# A minibinder at the helix and strand surfaces of beta-xylanase

A loop tyrosine marked one end of the site on the target, a beta-xylanase from Dikarya. Beside it lay a hydrophobic surface and a beta strand, which a 78-residue minibinder met mainly with its first helix and first strand. No binding was measured; all structures and outcomes were computed predictions.

Target sequence: MRQSVFYQILGEDFVRIAFQAAKKADPTAKLYINDYNLDDPNGAKTKSMIEHVQKWRSQGIPIDGIGSQSHIGPGGGPNNAAALKALSTAAPEVAITELDIVNAPSSDYVAVAKGCFALKNCVGITSWGVRDVDSWKSTANPLLFNANYQPKPAYNAVIFAL

Starting binder: VDDPVRFSRGLWRLALAVVADILRFPKDPRVEPESLTLRRDADGDIRLVLYVREDGRLRAVPDEPGADAVLQLRRRRR

The predicted pose of the binder on its target:
Amino acid sequence: MRQSVFYQILGEDFVRIAFQAAKKADPTAKLYINDYNLDDPNGAKTKSMIEHVQKWRSQGIPIDGIGSQSHIGPGGGPNNAAALKALSTAAPEVAITELDIVNAPSSDYVAVAKGCFALKNCVGITSWGVRDVDSWKSTANPLLFNANYQPKPAYNAVIFAL
Amino acid sequence: VDDPVRFSRGLWRLALAVVADILRFPKDPRVEPESLTLRRDADGDIRLVLYVREDGRLRAVPDEPGADAVLQLRRRRR
């Protein structure tokens, strides 16, 4: 869950209020809780997300999915994949919603992609931009295309692996 | 190795189309690449979709049913 002023003031009531309002506004939408630092299967935030989503769903809160933002450091792909598998047990769907990986190592991108598509309920992976220069972490070169509009090695590696 | 590595023809063709589309963008500054999405279609095949912003509007390349659901993940403020 994203840490905002509203969550800090309302706590768990903020989640219930927000999801019930969103469901009322559009009953056909799939409603996600999206957050960062869900990239370690043994991490406290990952375990807390699983526990809270299970609890909130048992209380009738209309949470359809968990989005893992997946802002990852180098070497973090395998842990992200294992964490996503754990998250996938807590909700009907999971998705990787804001993927970027510092230095864009091919092995990490491949691990993330394979991790999602090994799960029946991972609906997809969305990158947080296309070109490195346009990234919110542009100096980390974390995306699949470089400043000159050329695909980086990780782009080809993901396509090859799938 | 008995067989060469097999690429998915559909995914391979989409990957090449995305590169070709992105290489056009220096020539048309009104079109900006926004995100790439990998997703499983109804037949179980993995698809690659490029989302671009043109005149303030997002559109998928290629056009696909269900693209709006992916776009809603992009509306969240950071």

That tyrosine, target Tyr149, initially contacted the binder's helix, as did target Phe145, Tyr155 and Ile159. The binder's first strand paired with target Ile125 and Ser127. Each mutant was made from, and compared with, the best design so far, termed the incumbent. All changes were in the binder, and all residues numbered above 78 belong to the target.

## The helix face

The combination of p.Val5Glu, p.Val18Met, p.Phe25Trp and p.Arg76Gln was a predicted loss for binding and was discarded. Binder Phe25 had rested on Tyr149, whereas tryptophan found no stable partner. The binder shifted, separating its Leu11 from Ile159 and its Ala15 from Tyr155, which suggested a poorly seated helix. In its tail, Gln76 only brushed the target.

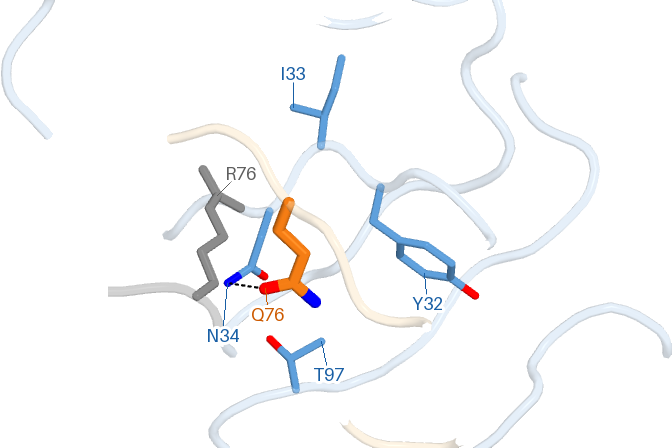
The p.Arg76Gln change near target Tyr32, Asn34 and Thr97, with the old binder overlaid on the new pose (old side chain gray, new orange, target blue). Each close-up shows one of several predicted models, with close polar atoms joined by dashes; a bond that most other predictions lack is treated as absent in the text.

The binder next received p.Trp12Arg, p.Ile22Leu, p.Glu34Leu and p.Arg76Ala. The predicted outcome was an improvement, and this mutant became the incumbent. In a shifted pose, binder Arg12 lay against Ile159 and Phe160, where tryptophan had made no lasting contact, and Leu22 reached Val130 as well as Phe145 and Tyr149. On the binder's strand, Leu34 formed a backbone hydrogen bond with Gly129. Any of these could have contributed.

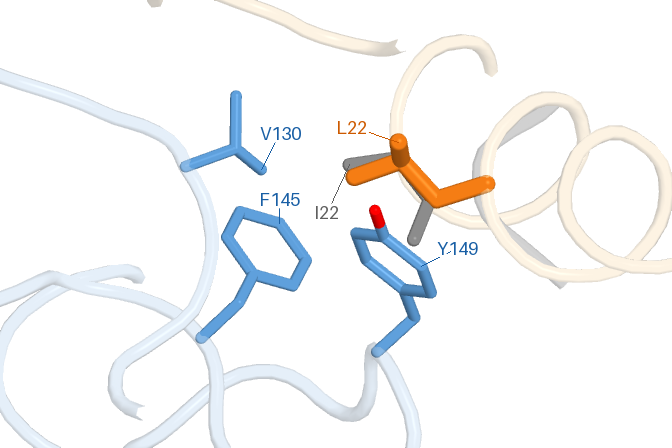
The p.Ile22Leu change among target Val130, Phe145 and Tyr149.

With p.Pro4Val, p.Leu11Glu, p.Ala15Ser and p.Leu34Ala installed, the mutant was modelled as a far inferior binder and was dropped. Helix positions 11 and 15 disengaged from Tyr155, Ile159 and Leu162, and position 34 lost its bond to Gly129. A carboxylate in place of leucine was plausibly ill suited to this nonpolar patch.

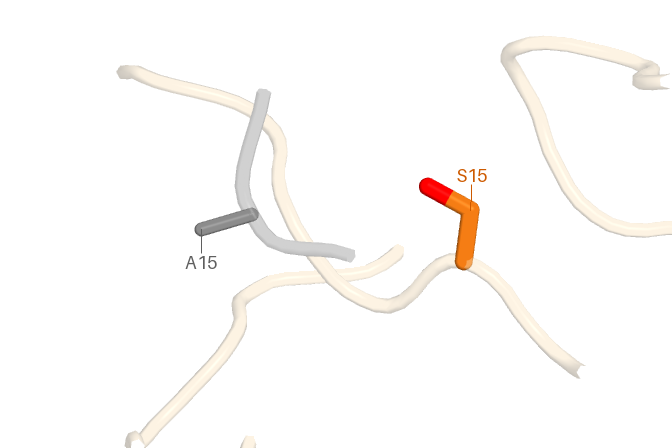
The p.Ala15Ser change, overlaid on the new pose, with no target residue close enough to draw.

## The paired strand and its surroundings

With p.Pro4Ile, p.Pro33Tyr and p.Leu38Trp applied, predicted binding was greatly reduced, and the incumbent stood. Binder Tyr33 kept proline's partners, while Trp38 reached beyond Phe117 and Leu162 to Leu144, Tyr155, Val158 and Ile159. However, the binder moved and its Pro26 left Tyr149. The bulky indole may have gained contacts at the expense of overall fit.

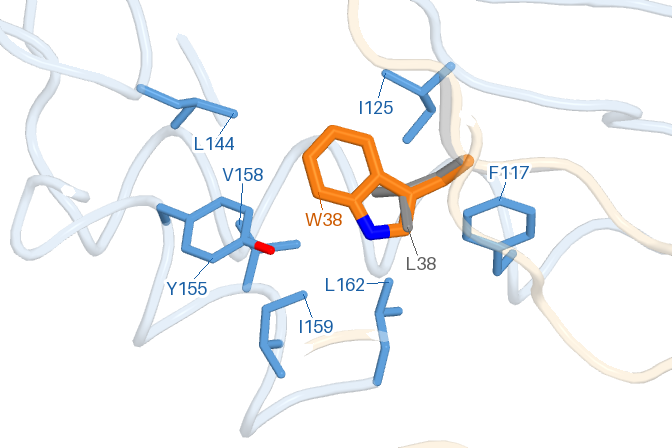
The p.Leu38Trp change among target residues including Phe117, Tyr155 and Leu162.

With p.Val18Phe, p.Val19Ile, p.Leu38Ile and p.Arg40Ile, predicted binding weakened sharply, and the mutant was rejected. It could not be placed reliably, so its contacts offered no explanation. Binder Arg40 had hydrogen-bonded to the backbone of Phe117, which an isoleucine side chain cannot do.

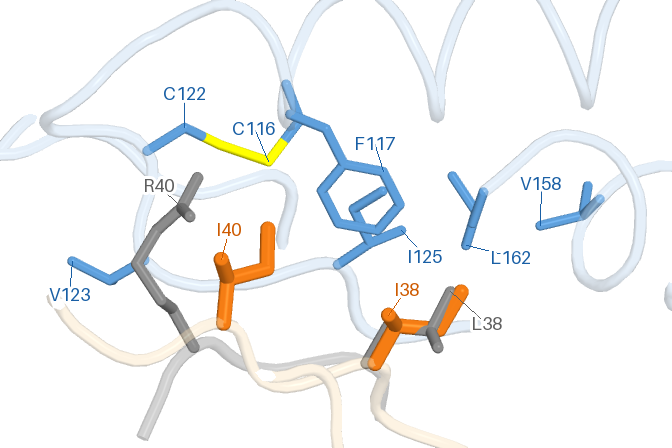
The p.Leu38Ile and p.Arg40Ile changes near target Phe117, Val123 and Ile125.

Together, p.Leu36Met, p.Leu38Ala, p.Arg39Phe and p.Arg40His pushed predicted binding downward and were not kept. Along the binder's strand, Met36 exchanged Val130 for Leu144 and Tyr155, Ala38 no longer reached Leu162, and His40 lost the hydrogen bonds to Phe117 and Val123. This end of the strand was probably less well anchored.

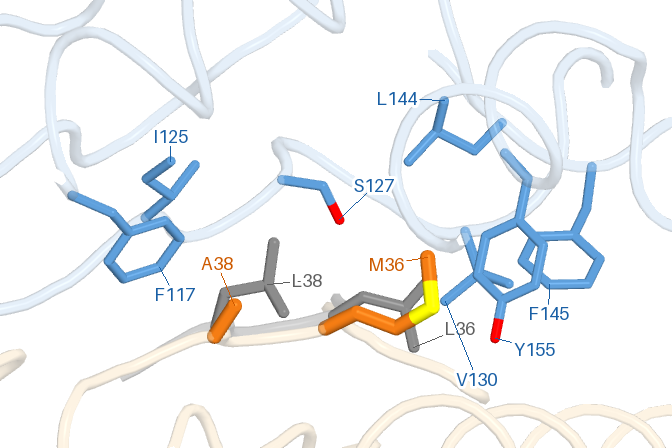
The p.Leu36Met and p.Leu38Ala changes near target Phe117, Ser127 and Phe145.

## Around the tyrosine loop

The set p.Leu11Ile, p.Arg12Lys, p.Leu22Ile and p.Leu23Ala was a computed loss for binding, leaving the incumbent in place. Binder position 11 lost Leu162, position 12 lost Phe160, and position 22 lost Val130. Although binder Phe7 picked up Leu162, even chemically similar replacements appeared to thin the helix's packing.

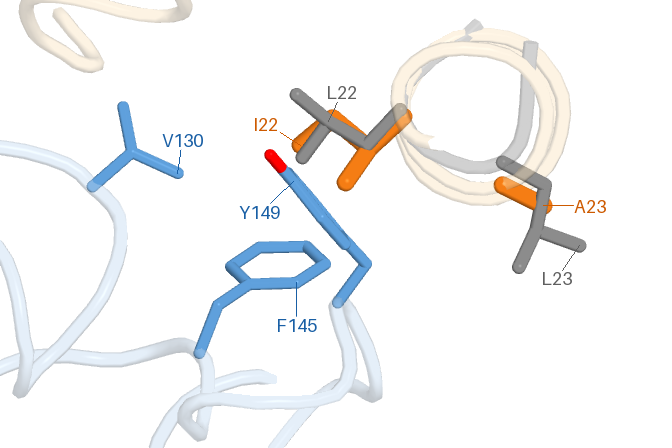
The p.Leu22Ile and p.Leu23Ala changes beside target Val130, Phe145 and Tyr149.

The changes p.Ala15Gly, p.Pro33Asp and p.Leu34Gln were then made. The predicted outcome was a steep decline, and none was retained. No dependable pose emerged, so any cause was conjectural, but aspartate would have put a charge where binder Pro33 had offered a nonpolar ring to Val130 and Tyr149.

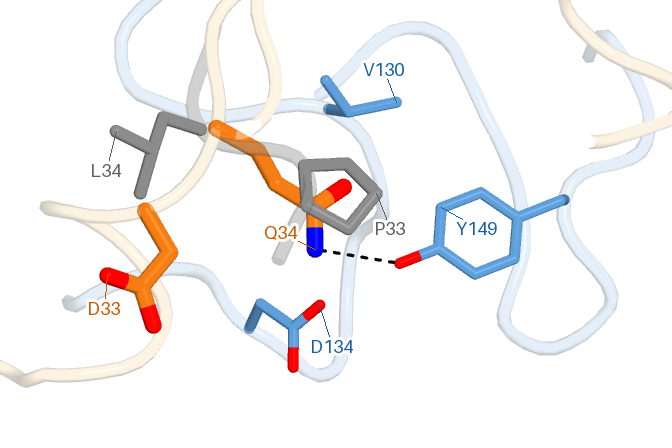
The p.Leu34Gln and p.Pro33Asp changes near target Val130, Asp134 and Tyr149.

With p.Pro4Ala installed, the mutant was predicted to be an equivalent binder and was not adopted. Neither residue, at the start of the helix, held a steady target contact.

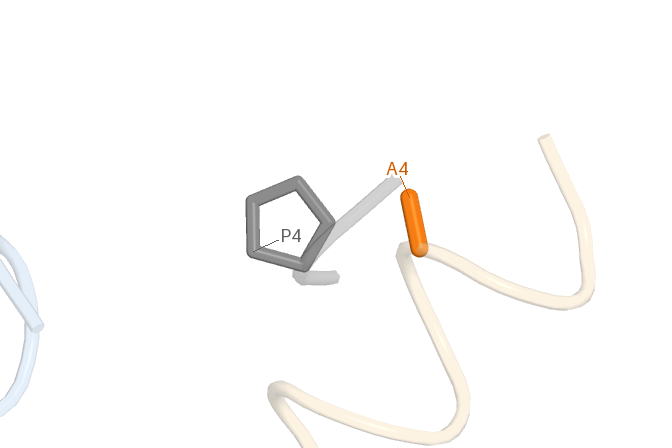
The p.Pro4Ala change, overlaid on the new pose, with no target residue nearby.

With p.Leu23Gln applied, modelled binding was enhanced, giving a new incumbent. Leucine had merely grazed Tyr149, whereas glutamine hydrogen-bonded to its backbone as the pose adjusted. This helix change was made alone and could therefore be credited, most likely because an amide can satisfy a loop's polar backbone as a hydrocarbon cannot.

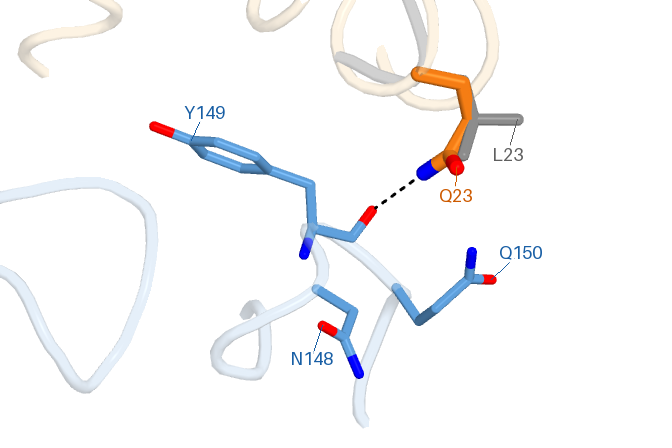
The p.Leu23Gln change beside target Asn148, Tyr149 and Gln150.

With p.Phe25Ile, predicted binding held steady, and the incumbent remained. Binder Phe25 no longer touched Tyr149 consistently by this stage, and isoleucine found no partner either, despite a shift in pose.

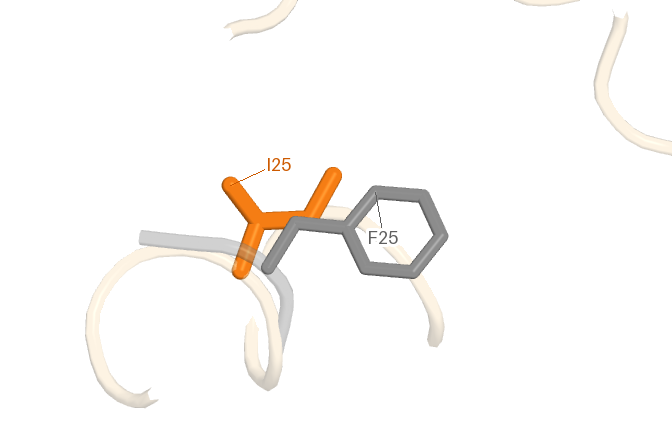
The p.Phe25Ile change, with no target residue close enough to draw.

## Where helix and strand share the surface

In combination, p.Arg12Phe, p.Val18Arg and p.Leu38Met pushed predicted binding far downward and were discarded. Binder Phe12 lacked arginine's contacts with Ile159 and Phe160, and Met38 traded Leu162 for Val158. Binder Leu11 also left Leu162, and Leu22 left Val130 and Tyr149, suggesting loosening along the helix. Its Arg18 made no stable contact.

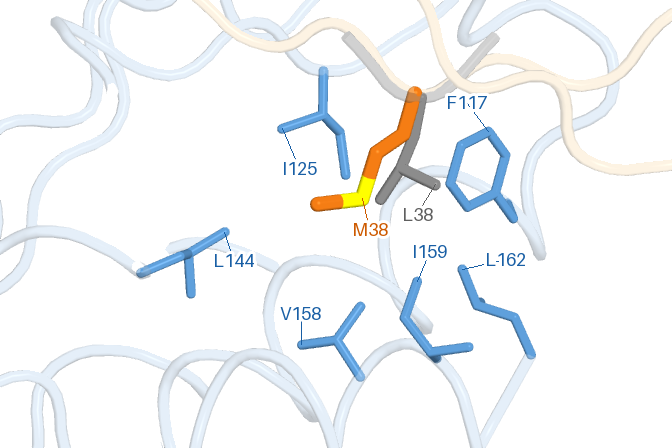
The p.Leu38Met change among target residues including Phe117, Val158 and Leu162.

The trio p.Leu14Arg, p.Pro26Ser and p.Ser35Asn was a predicted gain for binding and was carried forward. On the binder's strand, Ser35 had only skimmed the target, but the longer asparagine lay against Thr126 and hydrogen-bonded to the Ser127 backbone. In the helix, Ser26 preserved contact with Tyr149, Arg14 had no steady partner, and Gln23 gained a bond to the Asn148 backbone, although Val19 left Tyr155. The added hydrogen bonds were a plausible cause, but no change was isolated.

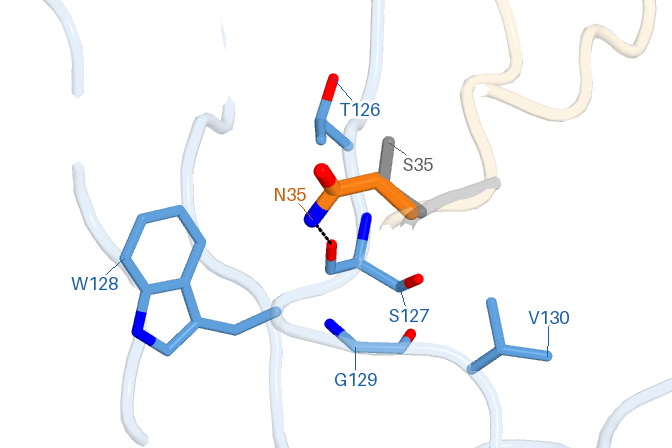
The p.Ser35Asn change alongside target Thr126 through Val130.

The change p.Asp2Ser was made in the binder's N-terminal loop. Computed binding was essentially unaltered, and aspartate stayed. Neither side chain engaged the target persistently.

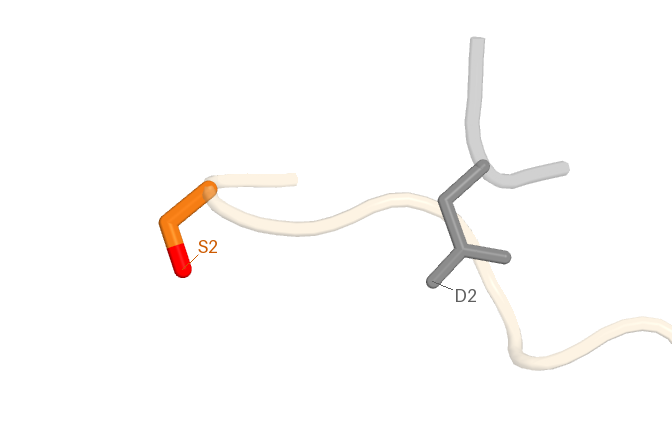
The p.Asp2Ser change, overlaid on the new pose, with no target residue nearby.

With p.Pro33His installed, the mutant was predicted to be a far inferior binder and was rejected. Histidine lost proline's packing against Val130 and Tyr149. Binder Leu34 met Tyr149 instead, but Arg12 left Ile159, Val19 left Phe145, and Asn35 lost its bond to Ser127. A polar aromatic ring apparently fitted this spot badly enough to disturb both strand and helix.

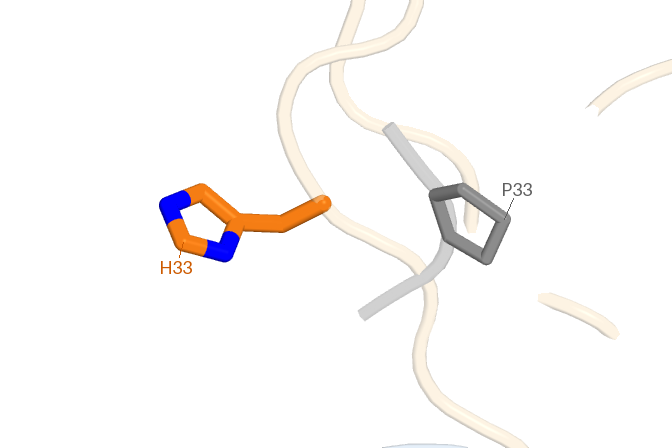
The p.Pro33His change, overlaid on the new pose, with no target residue close enough to draw.

With p.Ser8Arg, p.Ala15Gly and p.Thr37Glu applied, predicted binding was maintained, and the incumbent stood. Binder position 8 still only brushed Leu162. Glycine kept the backbone bond to Tyr155 without alanine's packing, and glutamate gave up threonine's hydrogen bond to Thr126. Neither lost interaction seemed essential.

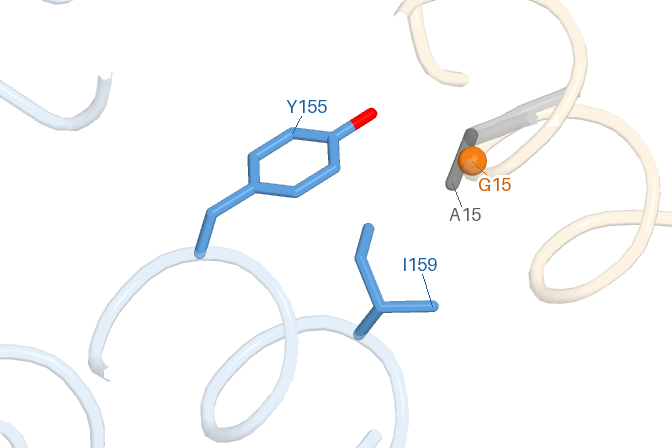
The p.Ala15Gly change opposite target Tyr155 and Ile159.

With p.Leu22Phe, p.Leu36Ile, p.Leu38Ser and p.Arg75His, modelled binding weakened greatly, and the mutant was dropped. Binder Phe22 and Ile36 kept their predecessors' partners, but the small, polar Ser38 lost Leu162. As the binder shifted, its Pro33 left Val130 and Tyr149, and its Gln23 lost the bond to Asn148. New contacts elsewhere, including binder Val19 with Tyr155, apparently did not compensate.

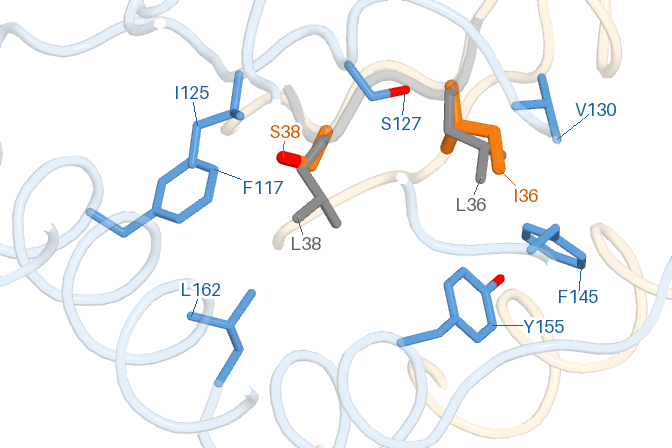
The p.Leu36Ile and p.Leu38Ser changes near target Phe117, Phe145 and Leu162.

Collectively, p.Ala15Ser, p.Ala17Thr, p.Thr37Glu and p.Ala76Arg moved predicted binding in neither direction and were not kept. Binder Ser15 retained alanine's contacts with Tyr155 and Ile159, suggesting that serine alone did not explain the earlier loss involving it. Binder Glu37 again lacked the Thr126 bond, while Thr17 and Arg76 made little or no contact.

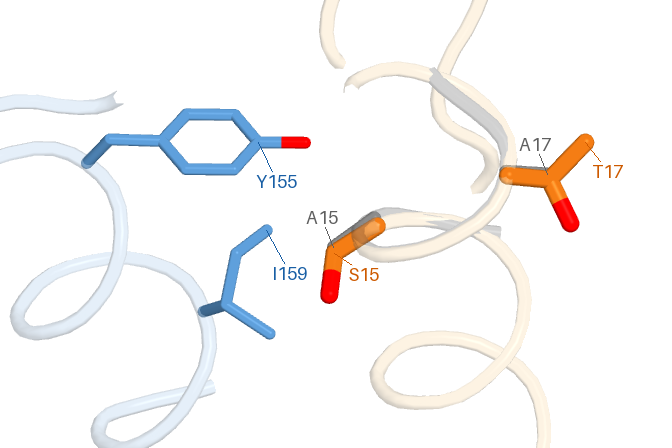
The p.Ala15Ser and p.Ala17Thr changes with target Tyr155 and Ile159.

The combination of p.Arg12Trp, p.Pro33Ile, p.Thr37Glu and p.Ala76Arg was predicted to be binding-neutral, so the incumbent remained. Binder Trp12 lay against Asn156 and Ile159, and Leu36 exchanged Val130 and Phe145 for Tyr155. Binder Ile33 preserved contact with Val130 and Tyr149, implying that an aliphatic side chain could stand in for proline.

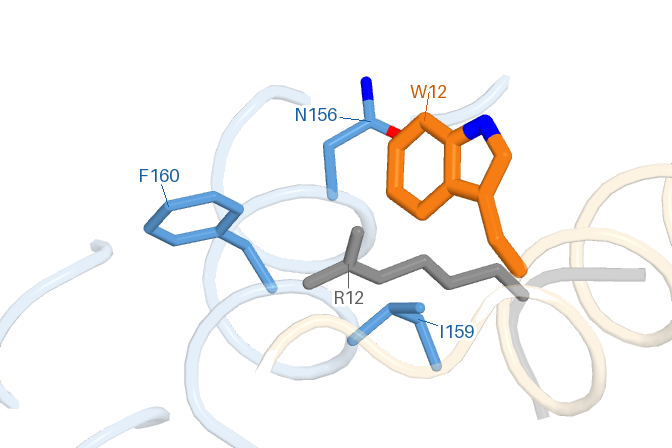
The p.Arg12Trp change beside target Asn156, Ile159 and Phe160.

## The assembled interface

The best design carried p.Trp12Arg, p.Leu14Arg, p.Ile22Leu, p.Leu23Gln, p.Pro26Ser, p.Glu34Leu, p.Ser35Asn and p.Arg76Ala. It was predicted to bind far better than the starting binder, with a confidently modelled interface.

Final binder: VDDPVRFSRGLRRRALAVVADLQRFSKDPRVEPLNLTLRRDADGDIRLVLYVREDGRLRAVPDEPGADAVLQLRRARR

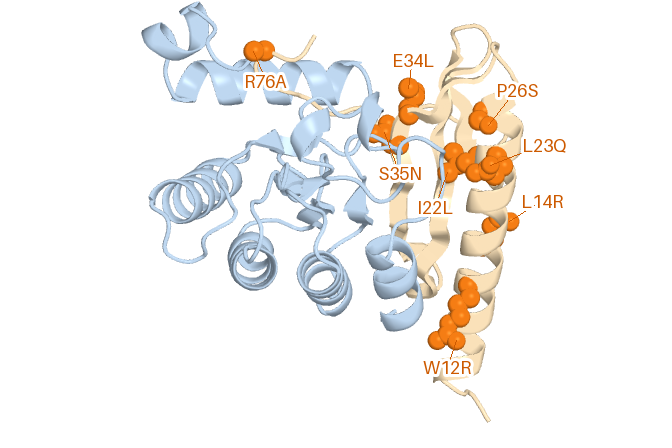
The final complex, with the target pale blue, the binder pale orange and side chains differing from the start as orange spheres.

The predictions favored a binder helix presenting Leu11, Val19 and Leu22 to the hydrophobic surface running from Ile159 to Phe145 and Tyr149, with a small residue at position 15 against Tyr155. Glutamine at binder position 23, bonding to the target's loop backbone, was the only gain attributable to a single change. On the binder's strand, they favored backbone pairing supported by nonpolar proline or isoleucine at 33, leucines at 36 and 38, and hydrogen-bonding side chains in Asn35 and Arg40.

Histidine at binder position 33 was the clearest thing to avoid. Every mutant that replaced binder Leu11, Val18, Leu36, Leu38 or Arg40 also had weaker predicted binding, although always alongside other changes. At position 38, larger, smaller and differently shaped residues all accompanied losses, suggesting that the modelled site rewarded fit over added bulk.